# Pairing nonpolar and charged surfaces on a MurNAc-LAA domain protein

A surface that mixes hydrocarbon with charge sets a binder two tasks at once: it must cover nonpolar side chains closely, and it must supply partners for the polar groups it takes out of water. The target here, a MurNAc-LAA domain-containing protein from Bacillales, presents such a surface across several helices and loops. The binder is a 76-residue minibinder with three helices.

Target sequence: MSIKGIELHPGHWKNPGSGASSIINEVTEARRVTKRVYDILKAYKVPAAYFEDNTSSNQAQNLNTLVKHHNQDRDDLIVSVHFNASKGVTDSDIGTEVLYYNQETLAAKIAKAISDASGLKDRGAKQRTGLAVLSKTYEPAVLIEVCFVNSRSDVDKYRKHFEKICFAIAQTLAAHVGYTIKAAGSTSSTSTAPKKEEPTLASELYQPSNTAIKNSTRTVLNRLVQKDPGGIDPSWIKKLDEGTLTESDALGLIFVAIERGLIQGQKE

Starting binder: NLSNANLTPAQKERLKDLFYEIFSVAESAGEGSSESKEEREIRKRKLEQELIAFAGTGSIDGFILLAEFWLDQQDE

Modelled complex:
Amino acid sequence: MSIKGIELHPGHWKNPGSGASSIINEVTEARRVTKRVYDILKAYKVPAAYFEDNTSSNQAQNLNTLVKHHNQDRDDLIVSVHFNASKGVTDSDIGTEVLYYNQETLAAKIAKAISDASGLKDRGAKQRTGLAVLSKTYEPAVLIEVCFVNSRSDVDKYRKHFEKICFAIAQTLAAHVGYTIKAAGSTSSTSTAPKKEEPTLASELYQPSNTAIKNSTRTVLNRLVQKDPGGIDPSWIKKLDEGTLTESDALGLIFVAIERGLIQGQKE
Amino acid sequence: NLSNANLTPAQKERLKDLFYEIFSVAESAGEGSSESKEEREIRKRKLEQELIAFAGTGSIDGFILLAEFWLDQQDE
């Protein structure tokens, strides 16, 4: 399945108490960055959409709203924009990082691009399997932590290089989906997607009821592989992604996982 | 044989609701939550009962969601 566009959202919700606040406010700044990146992508005719949650009043509602929104379509890269925080206020450089579930290469490219554009320390790509925007969305996702709201040095670099940071993010995202953006106004629009071979097998292929359920299946299989390295083969995930996982495969893997104690059910 | 091919449109919508309920339970201790431990445990038990009942209708997707729910609980 090829990625054809970019869908962006700033993290958190609008109400007071959402997100981190120190020298700068995360919600305010994440919305500024996300809107600017979206405007750059739009100006260069890169397929992009923008969503912000103005309706939620807590984290559970916010994450549910974001996941439901993004699971409405199938062809986009999801980009969540956040700012990081630690305790207190500091003069130390802390830096930028990008969180991912399975998009390590892209996450590393974005973190490096932000660092190169701003002088923010490159903290790199970091895997997080428990973040709903990364794990519960059907489409590939990354979560950008632009800088630390509580670092004077980070905030100074962010403020000074705001446009360069936003452009670097936009340029990296555009390249990921097959578009070249250059500061000199070049607009090359080439989308290259690998052609997926149609499965030639067999009745009884597992057909998830919808894309959210396919994501659940993929997440379950990933967790089982991680719990029993060498015992449950990652090739089952490849079969799911290729559309060659059978109904018997899916059910059998669940029962094997229960038999091996990898899935234990609720405590009494 | 627990085939997805036999799900009605109503059952497909119920699966989507159950998917989001699993996610809602997993996130309920997050920022801004007012739900108590006791309230959360009641929701978990109700959701488990609904997942077991749905899986019992012969749905592979129901078993997948039940498995995901159980993995979430044991990994907390």

All structures are computed, and so is every verdict on whether an edit helps binding, harms it or leaves it alone. In each round a script edits the parent sequence, meaning the best design so far, and the variant is compared with that parent. Edited positions always belong to the binder.

## Helix 3 and its surroundings

Round 1 combines F63L and Q74R, and the pair is predicted to weaken binding. In the parent, helix 3 rests F63 against target L251, while Q74 hydrogen-bonds to the backbone of target L262 and Q264 and lies against I263. The variant cannot be placed reliably, so its contacts are unknown. Either the smaller nonpolar side chain or the replacement of a neutral amide could be responsible.

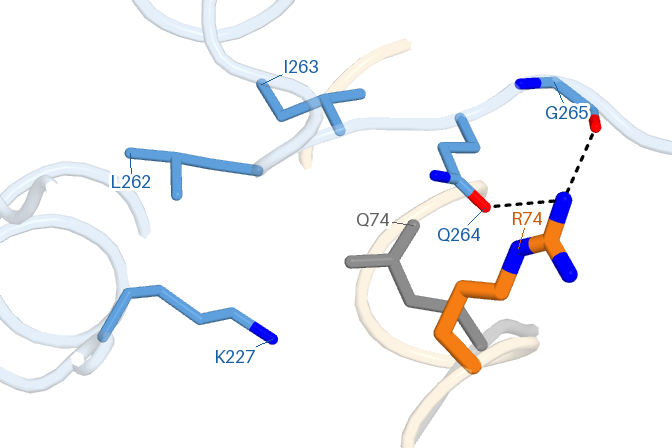
Q74R beside target L262, I263 and Q264, with the old side chain gray, the new one orange and target residues blue. These views use one predicted model apiece and draw its polar contacts as dashes; the description keeps to bonds found in a majority of the models.

In round 2, I64S is predicted to destabilize the complex severely. Binder I64 nestles among target S216, T217 and I254, and with serine no dependable binding geometry emerges. Although some of these neighbors bear hydroxyls, the site appears to need nonpolar bulk, which a short polar side chain cannot provide.

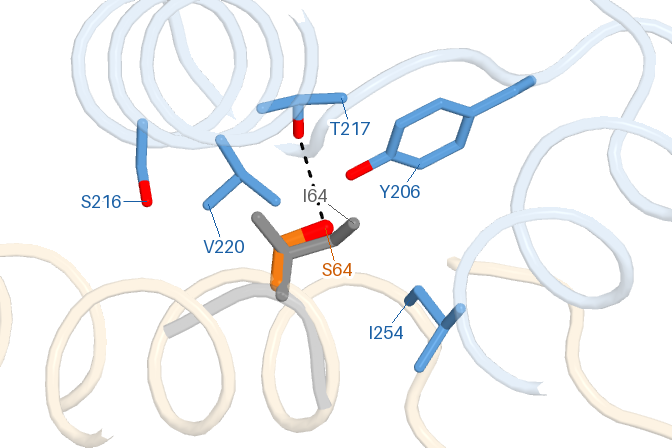
I64S with target S216, T217 and I254.

Round 3 introduces K16Y and D75Y, which together underperform in silico. Binder K16, in helix 1, only grazes target N210, whereas D75 forms salt bridges with target R223 and K227. The variant's placement is uncertain. Losing the carboxylate is a plausible cause, but the edits are not tested apart.

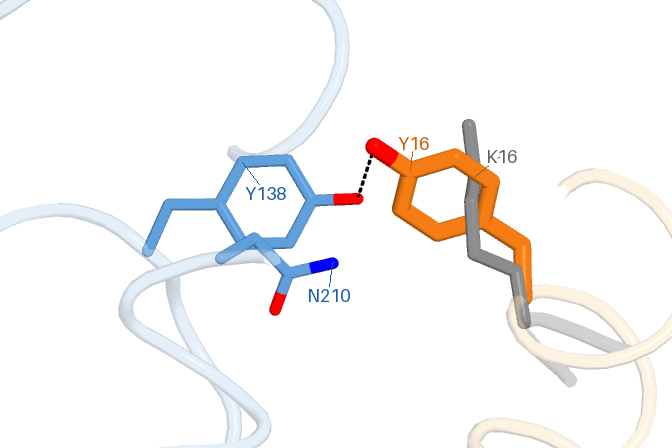
K16Y near target Y138 and N210.

The edit in round 4, I60V, is predicted to strengthen binding. Isoleucine lies against target Y206 and E247; valine keeps both and also meets L251. Elsewhere, binder L15, K16 and F63 gain contact with target I213, Y138 and F255, respectively, while binder L65 leaves I213. Removing one carbon may let the helix settle more comfortably. The parent sequence now carries V60.

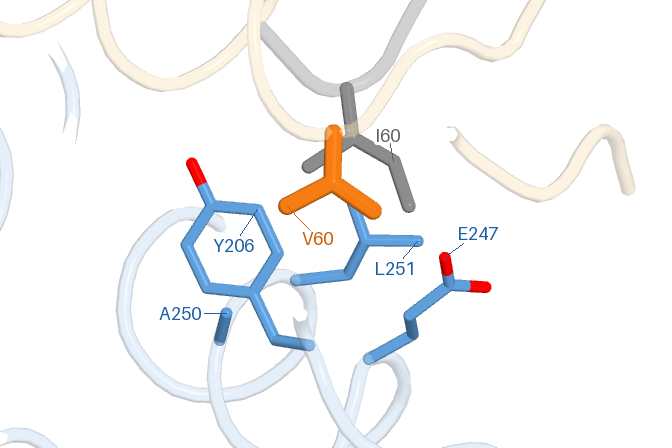
I60V among target Y206, E247, A250 and L251.

With W70Y, round 5 underperforms the new parent in silico. Tryptophan covers target I263 and G265, and tyrosine retains these and adds Q264. However, binder F63 loses target F255, and binder Q73 loses target Q266. The larger indole may hold the helix in a better position along this loop.

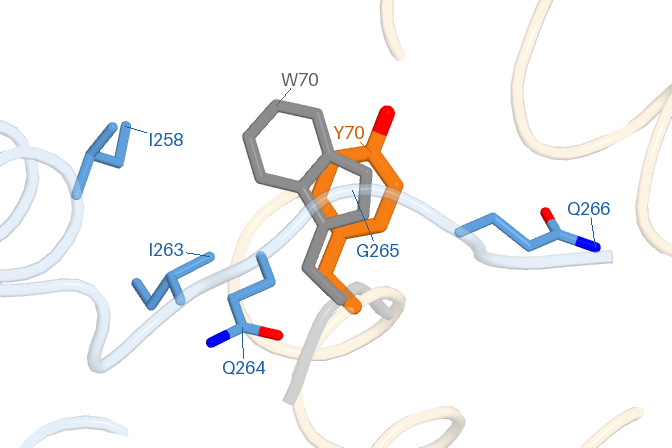
W70Y beside target I263, Q264 and G265.

Round 6 pairs L7M with L71V and is predicted to weaken binding sharply. Binder L7, in the N-terminal loop, hardly reaches target S209. Binder L71 is surrounded by target V220, R223, L224, K227 and I263. No reliable complex is obtained. Valine is shorter and less suited to a helix than leucine, making L71V the likelier cause, though this remains an inference.

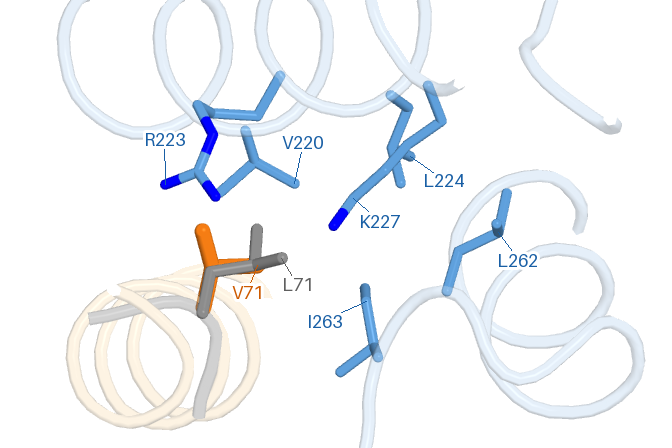
L71V with target V220, R223, L224, K227 and I263.

Round 7 applies V60I and E68R, which are predicted to destabilize the complex greatly. The restored isoleucine keeps valine's partners and adds target A250. At binder position 68, arginine preserves the hydrogen bond to target S216 and the contact with V220, and reaches T219, but the salt bridge to K136 disappears. Binder K16 and F19 also lose target Y138 and K136, respectively. Placing a positive charge near a lysine probably adds to the cost of undoing I60V.

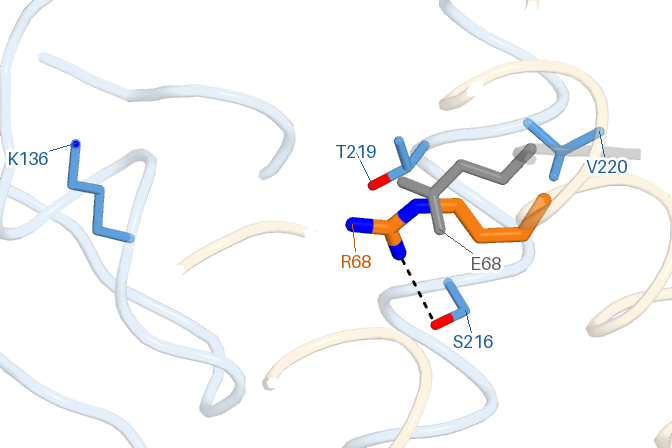
E68R with target K136, S216, T219 and V220.

## The N-terminal loop and the nearby helix contacts

In round 8, N1I and V60I together underperform in silico. Binder N1 merely brushes target E247, and its replacement finds a nonpolar partner in L251. I60 touches the same target residues as V60, while binder I64 loses target Y206 and L65 regains I213. The result agrees with the earlier preference for valine and leaves the separate effect of N1I open.

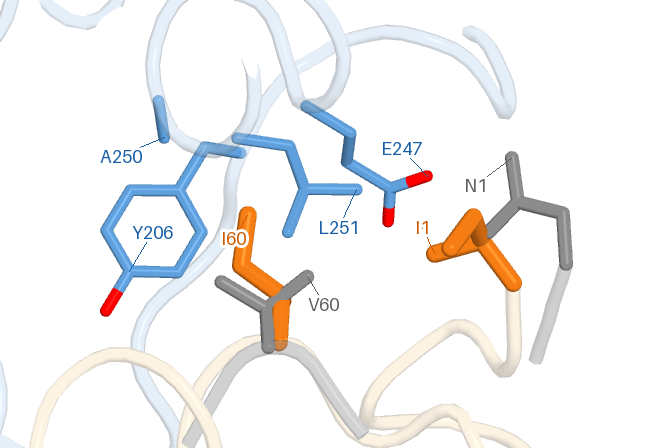
V60I and N1I near target Y206, E247, A250 and L251.

A large loss of binding is predicted for round 9, which makes L15R and D61I. In the parent, both binder residues touch target I213, and D61 also hydrogen-bonds to target Y206 and to the side chain and backbone of S209. The variant has no trustworthy placement. Isoleucine cannot make those bonds, and arginine brings charge to a nonpolar contact, so either edit could contribute.

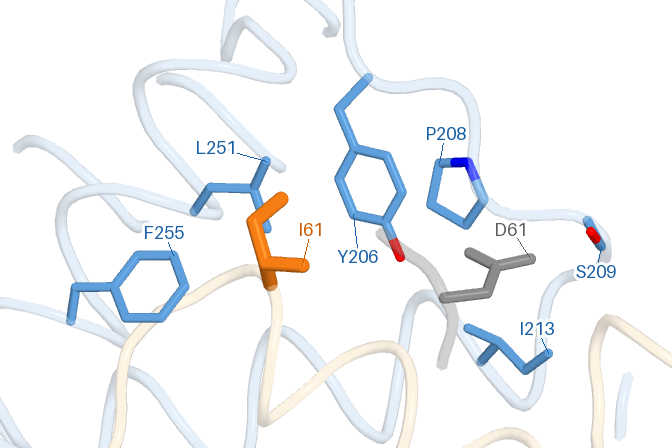
D61I with target Y206, S209 and I213, the variant laid onto the earlier design's pose.

N4R and E27W, in round 10, are predicted to weaken binding. Binder N4 hydrogen-bonds to the backbone of target Q207 and, through its own backbone, to E247; arginine keeps no steady contact. In helix 1, E27 only skims target A60 and L63, whereas tryptophan spreads over L63, G130, L131 and A132. Binder E31 gains contacts too, while K16 and Q73 lose theirs with target Y138 and Q266. The added surface apparently fails to offset the losses.

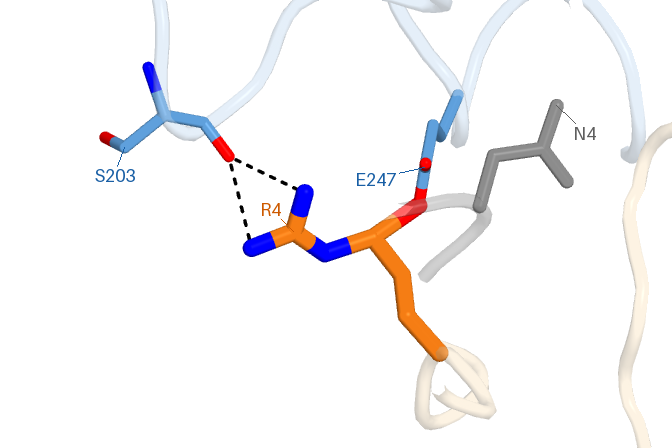
N4R near target S203 and E247, the old binder laid onto the new pose.

Round 11 brings E48K and D61M, and the variant underperforms badly in silico. Binder E48, in helix 2, has only a glancing contact with target Q266. Methionine, like isoleucine, cannot replace the hydrogen bonds of D61, and the binder's position is again unresolved. Both rounds point toward a need for aspartate's polar group, although neither isolates it.

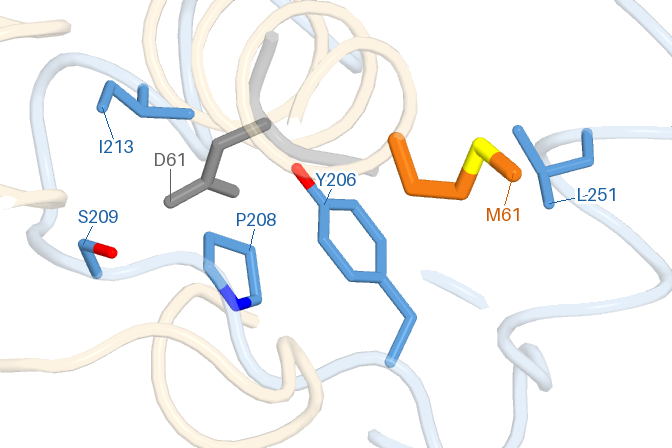
D61M with target Y206, S209 and I213, the variant laid onto the earlier design's pose.

## Helix 1 and the margins of the interface

For Y20K and E27A in round 12, predicted binding is essentially unchanged. Binder Y20 lies against target N64 and K68, while lysine instead touches target N71 and hydrogen-bonds to its backbone. Alanine trades the faint contacts of E27 for one with target N64, and binder F23 loses target L63. This edge seems to accept alternative arrangements. The parent sequence is retained.

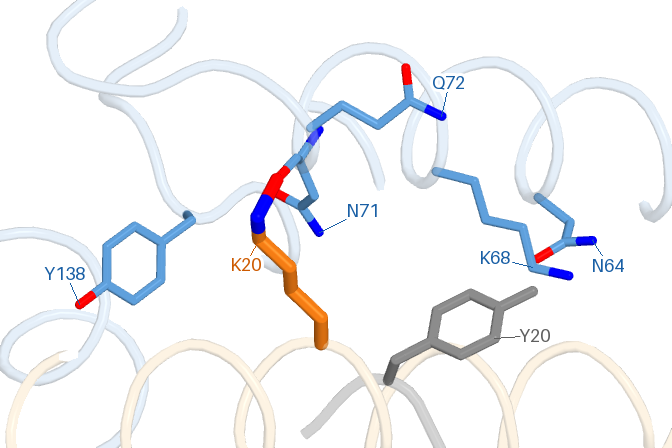
Y20K among target N64, K68 and N71.

In round 13, F19N is predicted to stabilize the complex. Phenylalanine sits against target K136, Y138 and A212; asparagine instead hydrogen-bonds to target S216. The backbone of binder K16 gains a hydrogen bond to target Y138, and binder L65 returns to target I213. A small amide appears to suit this partly polar patch better than an aromatic ring. N19 passes into the parent sequence.

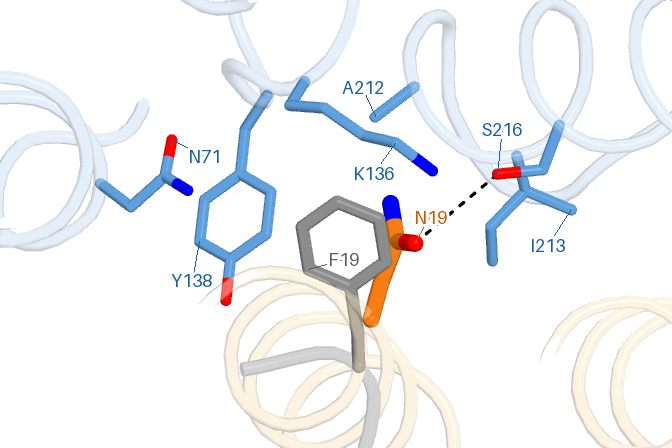
F19N with target K136, Y138, A212 and S216.

Round 14 joins N4Q with G62A and outperforms the parent in silico. Glutamine gives up the hydrogen bond to target Q207, lies against Y206 and keeps the backbone bond to E247. Hydrogen bonds from binder S3 to target E247 and from binder K16 to target Y138 are lost. Neither glycine nor alanine at binder position 62 steadily touches the target, but alanine generally favors a helix and may steady helix 3. Both edits are carried forward, and neither can be credited alone.

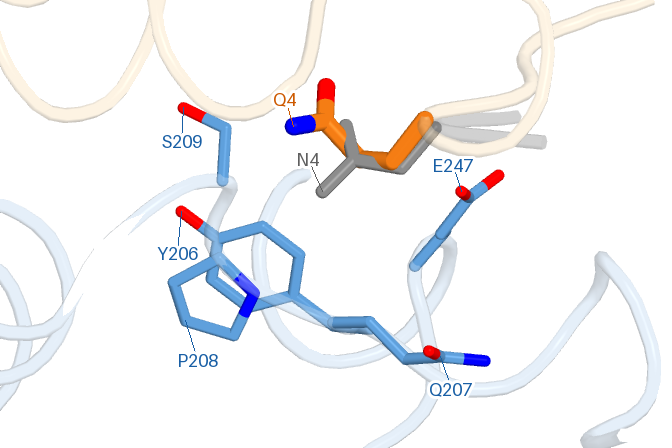
N4Q with target Y206, Q207 and E247.

G56A, in round 15, is predicted to leave binding about the same. This helix 2 position makes no lasting target contact with either residue, so the added methyl has no evident partner. The parent sequence keeps its glycine.

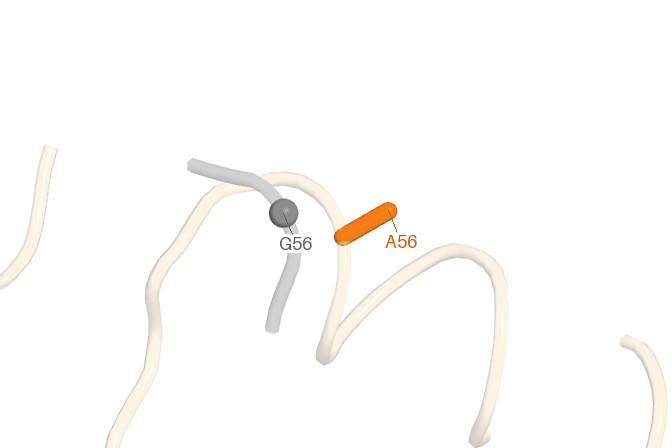
G56A, with no target residue close enough to be drawn.

## What this target wants from a binder

The best design is the round 14 variant, carrying N4Q, F19N, I60V and G62A. It far outperforms the starting binder in silico, and its interface is modelled with confidence.

Final binder: NLSQANLTPAQKERLKDLNYEIFSVAESAGEGSSESKEEREIRKRKLEQELIAFAGTGSVDAFILLAEFWLDQQDE

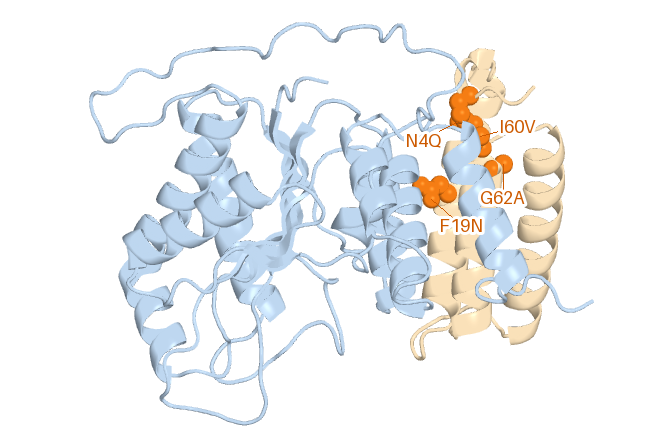
The whole final complex, with the target pale blue, the binder pale orange and side chains that differ from the start as orange spheres.

The predictions favor an interface carried by helix 3, with nonpolar side chains of well-matched size. Single edits support valine at binder position 60 against target Y206 and L251, isoleucine at 64 against target T217 and I254, and tryptophan at 70 along the target's I263 loop. Binder F63 and L71 extend this surface, though the evidence for them comes from paired edits.

Around that core, the modelled complex relies on polar partners. Binder D61 bonds to target Y206 and S209, E68 pairs with target K136, D72 and D75 meet target R223, and D75 also reaches K227. Binder Q74 engages the target's loop backbone. In helix 1, the predictions favor a small amide at position 19, which in the final model hydrogen-bonds to target K136 and S216. Q4 and A62 are favored as a pair, while positions 20, 27 and 56 show some tolerance.

The predictions argue against a small polar residue at binder position 64 and, less directly, against shortening L71, making position 61 nonpolar or removing the acids that face the target's lysines and arginine. Added bulk is favored only so far as it fits: at positions 19 and 60, the smaller side chain gives the stronger predicted binding.